# Mutating a minibinder against a DUF3168 protein

The target is a DUF3168 domain-containing protein from Actinomycetes.

Target sequence: MSTAAVPLLTAIFARLSGSAALQARGVRVYDEVPETAVTPYVTLGDPSELPSDQHDAQGLDVDLDLHVWSRYRGYKEAAEIVALLHAELDRKPLPVDGFTNVSIAAGGARYMRDPDPELRHGVAPFRVWLTVDSTP

Starting binder sequence: SEFAERIFKLLKEQMEAIFKYLRENRGYSEEELEEMAREAAEEAAEEGEGLDEDSEEAEDEVLNIAFNKFWAKANQ

All structures and binding outcomes here are computed predictions, not measurements.

## Aspartate 60 to glutamate, phenylalanine 67 to methionine

Q: On binder helix 3, Asp60 forms a salt bridge with target Arg120, and Phe67 rests against target Tyr75 and Tyr111. Do these mutations leave affinity intact?

A: Predicted affinity actually increases, and this candidate becomes the current lead. Both residues keep their partners, and Glu60 also reaches target Tyr75. Elsewhere, binder Glu16 and Asn25 engage target Lys76 and Arg91, respectively. Flexible methionine may fit the tyrosines better, but neither mutation is tested alone.

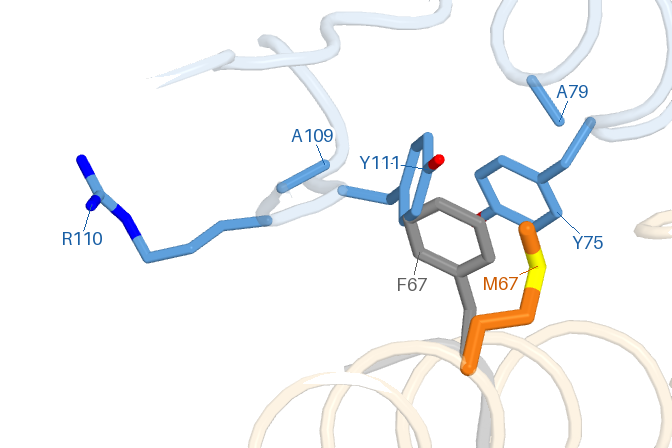
Phenylalanine 67 (gray) to methionine (orange), with target residues including Tyr75 and Tyr111 in blue. These views use one predicted model apiece and draw its polar contacts as dashes; only those that persist from model to model count as bonds in the text.

## Asparagine 68 to glutamate

Q: Binder Asn68, on helix 3, hydrogen-bonds to the backbone of target Tyr111. What is the verdict on glutamate here?

A: Highly detrimental to predicted binding. No reliable bound arrangement emerges. Glutamate is longer and cannot donate a hydrogen bond, so it probably breaks the backbone link.

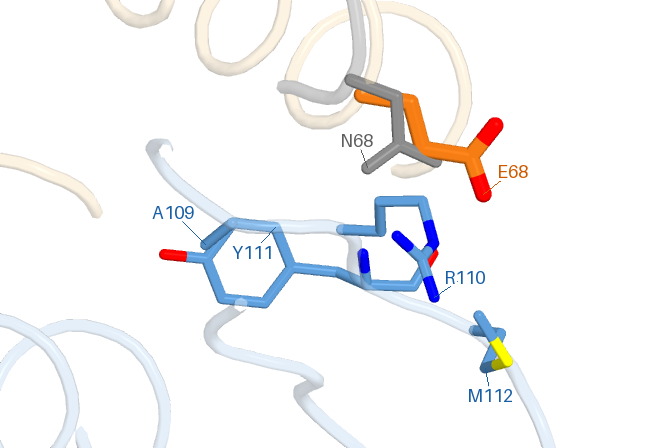
Asparagine 68 to glutamate, overlaid on the lead's pose beside target Arg110, Tyr111 and Met112.

## Asparagine 68 to aspartate

Q: Aspartate matches the size of binder Asn68, which bonds to target Tyr111. Does this mutation make the association less stable?

A: Yes, the modelled association is far less stable, and the binder's placement is uncertain. Size alone seems insufficient, suggesting that the amide's hydrogen-bond donor or its neutrality matters.

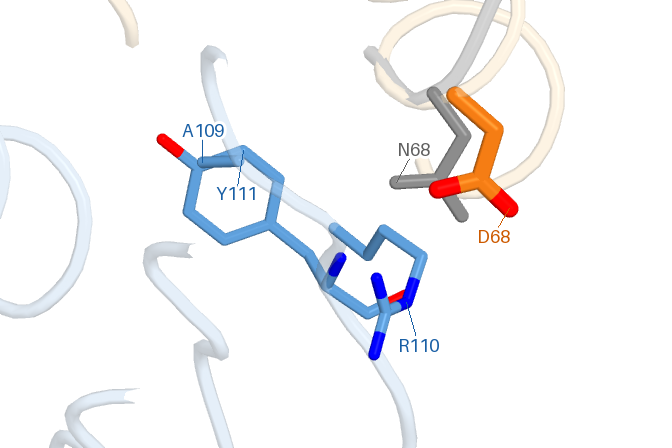
Asparagine 68 to aspartate, overlaid on the lead's pose beside target Ala109, Arg110 and Tyr111.

## Asparagine 68 to leucine

Q: Leucine puts an uncharged, nonpolar group where binder Asn68 meets the target Tyr111 backbone. Does it weaken or strengthen binding?

A: It greatly weakens predicted binding, leaving no dependable complex. Unwanted charge therefore cannot explain every loss here, and the missing amide is the likelier common cause.

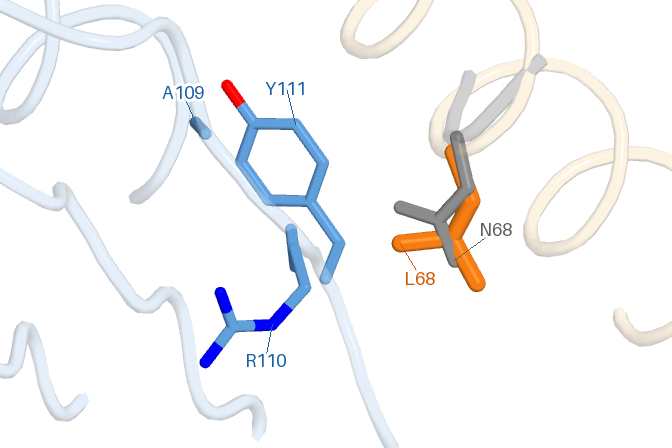
Asparagine 68 to leucine, overlaid on the lead's pose beside target Ala109, Arg110 and Tyr111.

## Asparagine 25 to tyrosine

Q: Binder Asn25, on helix 1, shares a backbone hydrogen bond with target Arg91. Is the tyrosine candidate predicted to be the better binder?

A: No, it is predicted worse. Tyr25 makes no consistent target contact, perhaps because its bulky ring disturbs the close approach that the bond needs.

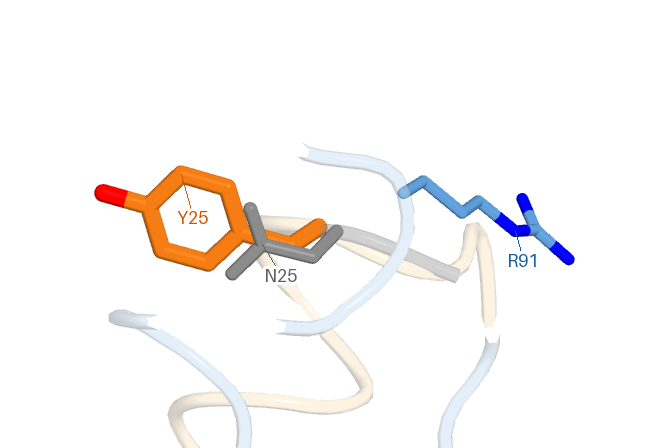
Asparagine 25 to tyrosine, with target Arg91.

## Tyrosine 21 to proline, glutamate 60 to lysine

Q: Binder Tyr21, on helix 1, lies against target His86 and Ala87 and hydrogen-bonds to Asp90. Binder Glu60 contacts target Tyr75 and Arg120. Would binding be better or worse after both mutations?

A: Much worse, by prediction, with no trustworthy docking. Proline could distort the helix while removing the ring's contacts, and lysine could repel Arg120. Either might suffice.

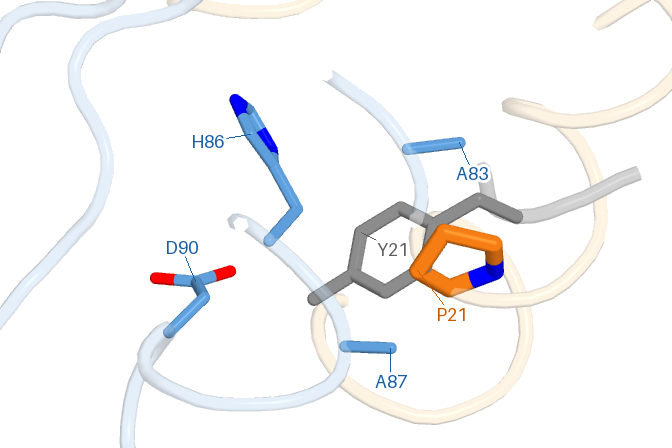
Tyrosine 21 to proline, with target His86, Ala87 and Asp90.

## Glutamate 13 to asparagine, glutamine 14 to aspartate

Q: On binder helix 1, Glu13 grazes target Lys76, while Gln14 leans on that lysine and hydrogen-bonds to the backbone of target Tyr75 and Lys76. Does affinity survive these mutations?

A: Yes, predicted affinity rises, making this the current lead. Asn13 gains a backbone hydrogen bond with Lys76. Asp14 keeps the bond to Tyr75 and nestles against both target residues. Its short, acidic side chain may suit this positively charged loop, though either mutation could drive the gain.

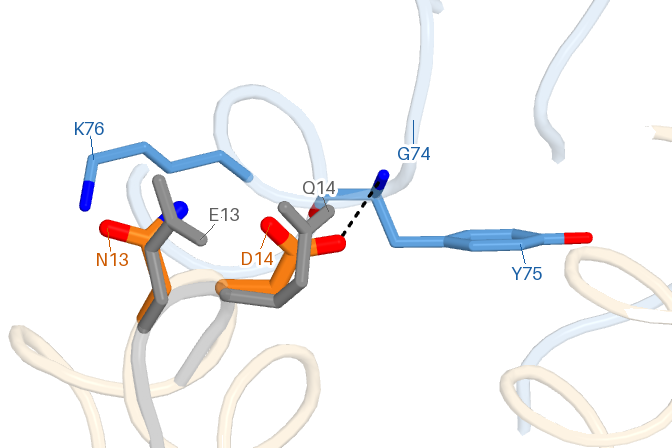
Glutamate 13 to asparagine and glutamine 14 to aspartate, with target Gly74, Tyr75 and Lys76.

## Alanine 17 to tyrosine, asparagine 68 to histidine

Q: Binder Ala17, on helix 1, touches target Glu80, and binder Asn68 bonds to and rests against target Tyr111. What is the verdict on enlarging both?

A: Severely detrimental in the prediction, which finds no convincing placement. Tyrosine may crowd the target helix, and histidine may miss the backbone bond, but their effects cannot be separated.

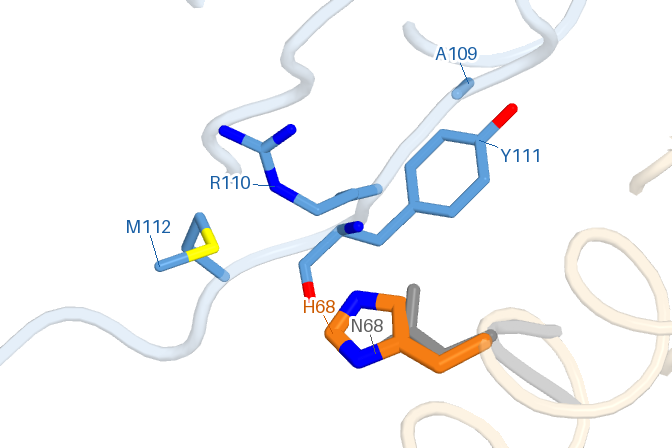
Asparagine 68 to histidine, overlaid on the lead's pose beside target Arg110, Tyr111 and Met112.

## Aspartate 14 to asparagine, arginine 26 to tyrosine

Q: Binder Asp14 holds target Tyr75 and Lys76. Binder Arg26, on helix 1, salt-bridges to target Asp90, bonds to the Ala106 backbone and touches the like-charged Arg91. Do these mutations destabilize the association?

A: Yes, predicted stability falls sharply, and the binding geometry is unresolved. Both mutations remove a charge that complements the target, and losing the Asp90 salt bridge plausibly contributes.

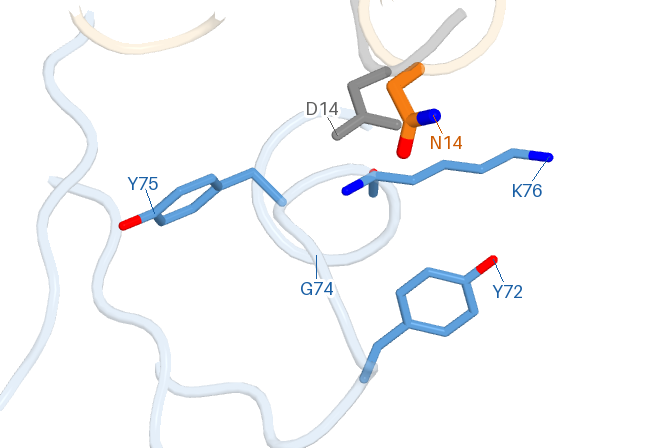
Aspartate 14 to asparagine, with target Gly74, Tyr75 and Lys76.

## Glutamate 60 to lysine, glutamate 61 to proline

Q: On binder helix 3, Glu60 pairs with target Arg120, and Glu61 brushes target Arg113. Do these mutations weaken or strengthen binding?

A: They substantially weaken computed binding. Lys60 hardly reaches Arg120, and Pro61 has no lasting target contact. The lost salt bridge and a proline-strained helix may both matter.

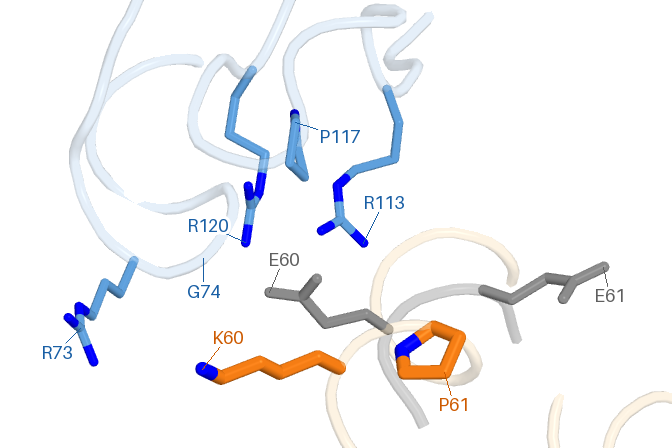
Glutamate 60 to lysine and glutamate 61 to proline, with target Arg73, Arg113 and Arg120.

## Glutamate 60 to aspartate, asparagine 68 to glutamine

Q: Binder Glu60 pairs with target Arg120, and binder Asn68 bonds to target Tyr111. Is a candidate with a shorter acid and a longer amide predicted to bind better?

A: No, it is predicted far worse. Asp60 bridges to target Arg113 and Arg120, but Gln68 loses the backbone bond and lies against target Arg110. Binder Asn64 and Trp71 also lose hydrogen bonds to target Tyr75 and Tyr111, respectively. The longer amide may shift this stretch of helix.

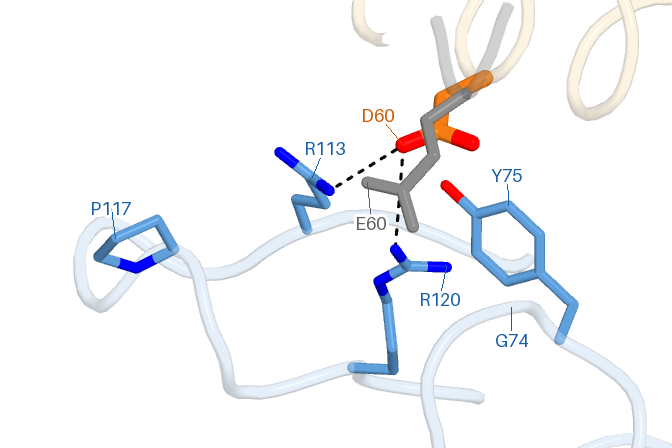
Glutamate 60 to aspartate, with target Tyr75, Arg113 and Arg120.

## Glutamate 60 to aspartate

Q: Would binding be better or worse after shortening only binder Glu60, the partner of target Arg120?

A: Better, as modelled, and this becomes the current lead. Asp60 keeps the salt bridge, perhaps with less flexibility to give up, although binder Trp71 loses its bond to target Tyr111. The result implicates Gln68 in the previous candidate's decline. Because aspartate restores the starting residue, it also suggests that Met67 drove the first gain.

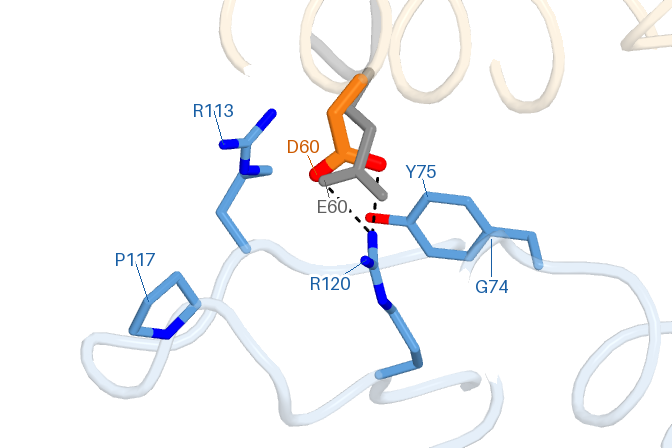
Glutamate 60 to aspartate, with target Arg113, Pro117 and Arg120.

## Glutamate 16 to arginine

Q: Binder Glu16, on helix 1, forms a salt bridge with target Lys76. Does reversing its charge leave affinity intact?

A: Yes, predicted affinity is about the same, and the current lead stays. Arg16 puts positive charge near Lys76, and binder Asn13 loses its bond to that lysine. The contacts do not explain this tolerance.

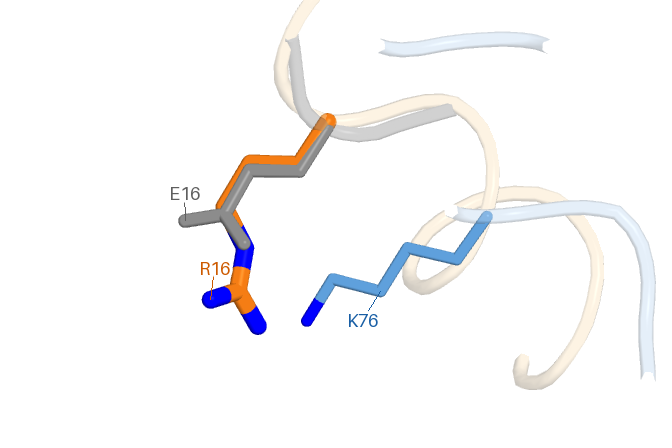
Glutamate 16 to arginine, with target Lys76.

## Aspartate 14 to valine, tryptophan 71 to phenylalanine

Q: Binder Asp14 bonds to target Tyr75 and touches Lys76. Binder Trp71, on helix 3, covers target His86, Gly108 and Ala109. What is the verdict on this pair of mutations?

A: Detrimental to predicted binding. Val14 touches Tyr75 without a hydrogen bond, and Phe71 trades target His86 for Tyr111. Either loss could be responsible.

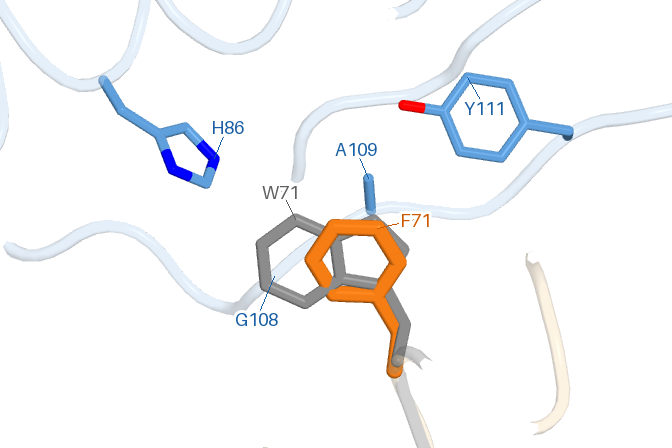
Tryptophan 71 to phenylalanine, with target His86, Gly108, Ala109 and Tyr111.

## Tryptophan 71 to tyrosine

Q: Binder Trp71 spans target His86, Gly108 and Ala109. Does tyrosine here make the association less stable?

A: Yes, it is predicted to be much less stable. Like phenylalanine, Tyr71 meets target Gly108, Ala109 and Tyr111 but misses His86. Spanning this surface probably takes tryptophan's double ring, though the contacts leave unexplained why this candidate fares worse than the previous one.

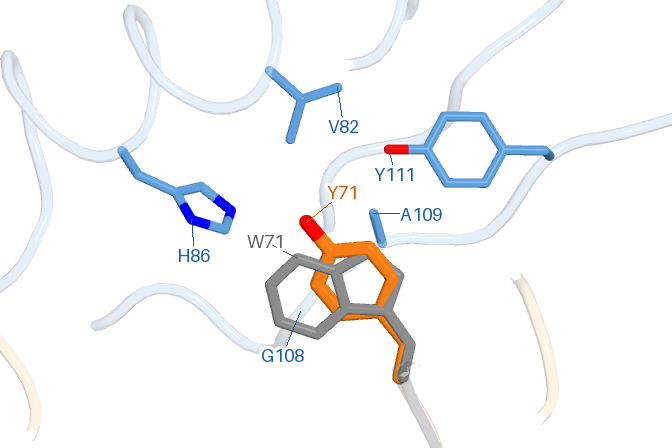
Tryptophan 71 to tyrosine, with target His86, Gly108, Ala109 and Tyr111.

## Isoleucine 18 to valine, glutamate 61 to glycine

Q: Binder Ile18, on helix 1, sits among target Ala79, Val82 and Ala83, while binder Glu61 leans on target Arg113. Does trimming both weaken or strengthen binding?

A: Neither: expected binding is roughly steady, so the current lead is kept. Val18 retains only Ala79, while Gly61 makes a backbone hydrogen bond with Arg113 and binder Trp71 regains its bond to target Tyr111. These gains may offset the lost packing.

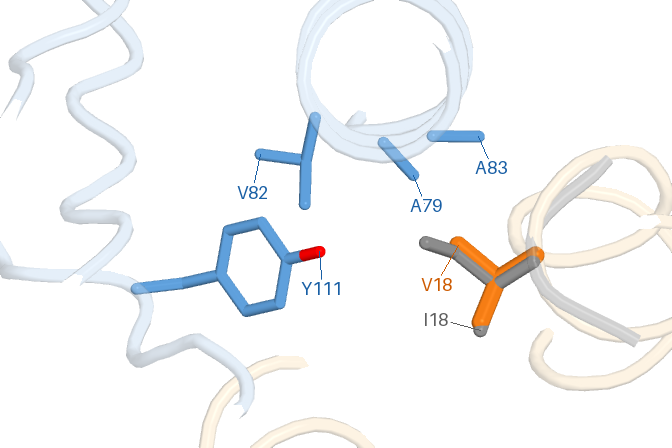
Isoleucine 18 to valine, with target Ala79, Val82 and Ala83.

## Aspartate 14 to tyrosine, isoleucine 18 to phenylalanine

Q: Binder Asp14 fits against target Tyr75 and Lys76, and binder Ile18 against target Ala79, Val82 and Ala83. Is the doubly aromatic candidate predicted to bind better?

A: No, it is predicted far worse, with no credible bound structure. Either ring, or both, may be too bulky for helix 1 to settle against the target.

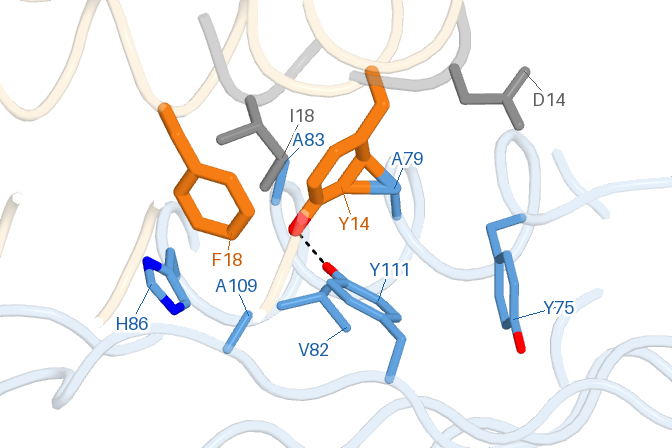
Aspartate 14 to tyrosine and isoleucine 18 to phenylalanine, with target Tyr75, Ala79, Val82 and Ala83.

## What the predictions favor

The best design carries glutamate 13 to asparagine, glutamine 14 to aspartate and phenylalanine 67 to methionine, with Asp60 restored. It is predicted to bind far better than the start, through a confidently modelled interface.

Final sequence: SEFAERIFKLLKNDMEAIFKYLRENRGYSEEELEEMAREAAEEAAEEGEGLDEDSEEAEDEVLNIAMNKFWAKANQ

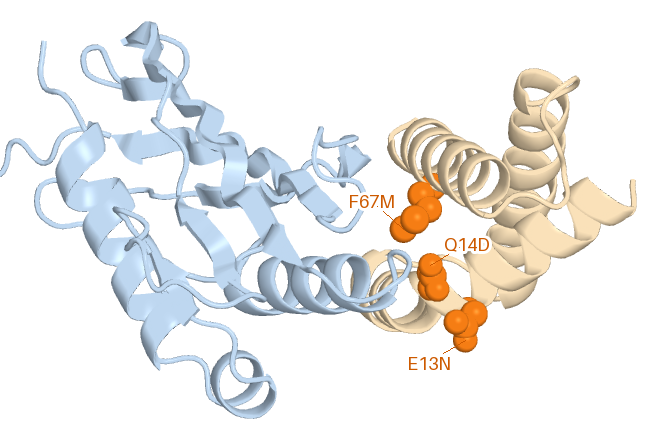
The final complex, with the target pale blue, the binder pale orange and side chains that differ from the start as orange spheres.

On binder helix 3, the predictions most clearly favor Asn68, whose short amide meets the target Tyr111 backbone, and Trp71, whose broad ring reaches target His86. They also favor a short acid at 60 facing target Arg120, and probably methionine at 67 against the target tyrosines.

On binder helix 1, they favor small polar Asn13 and Asp14 together at the target's Tyr75–Lys76 loop, a modest aliphatic side chain at 18, and asparagine over tyrosine at 25. Binder Tyr21 and Arg26, both engaging target Asp90, seem worth keeping, although neither is mutated alone. Binder position 16 tolerates charge reversal.

The predictions argue against replacing Asn68 or shrinking Trp71. On the less direct evidence of paired mutations, they also discourage prolines in the binder's helices, lysine at 60, and aromatic bulk at 14, 17 and 18.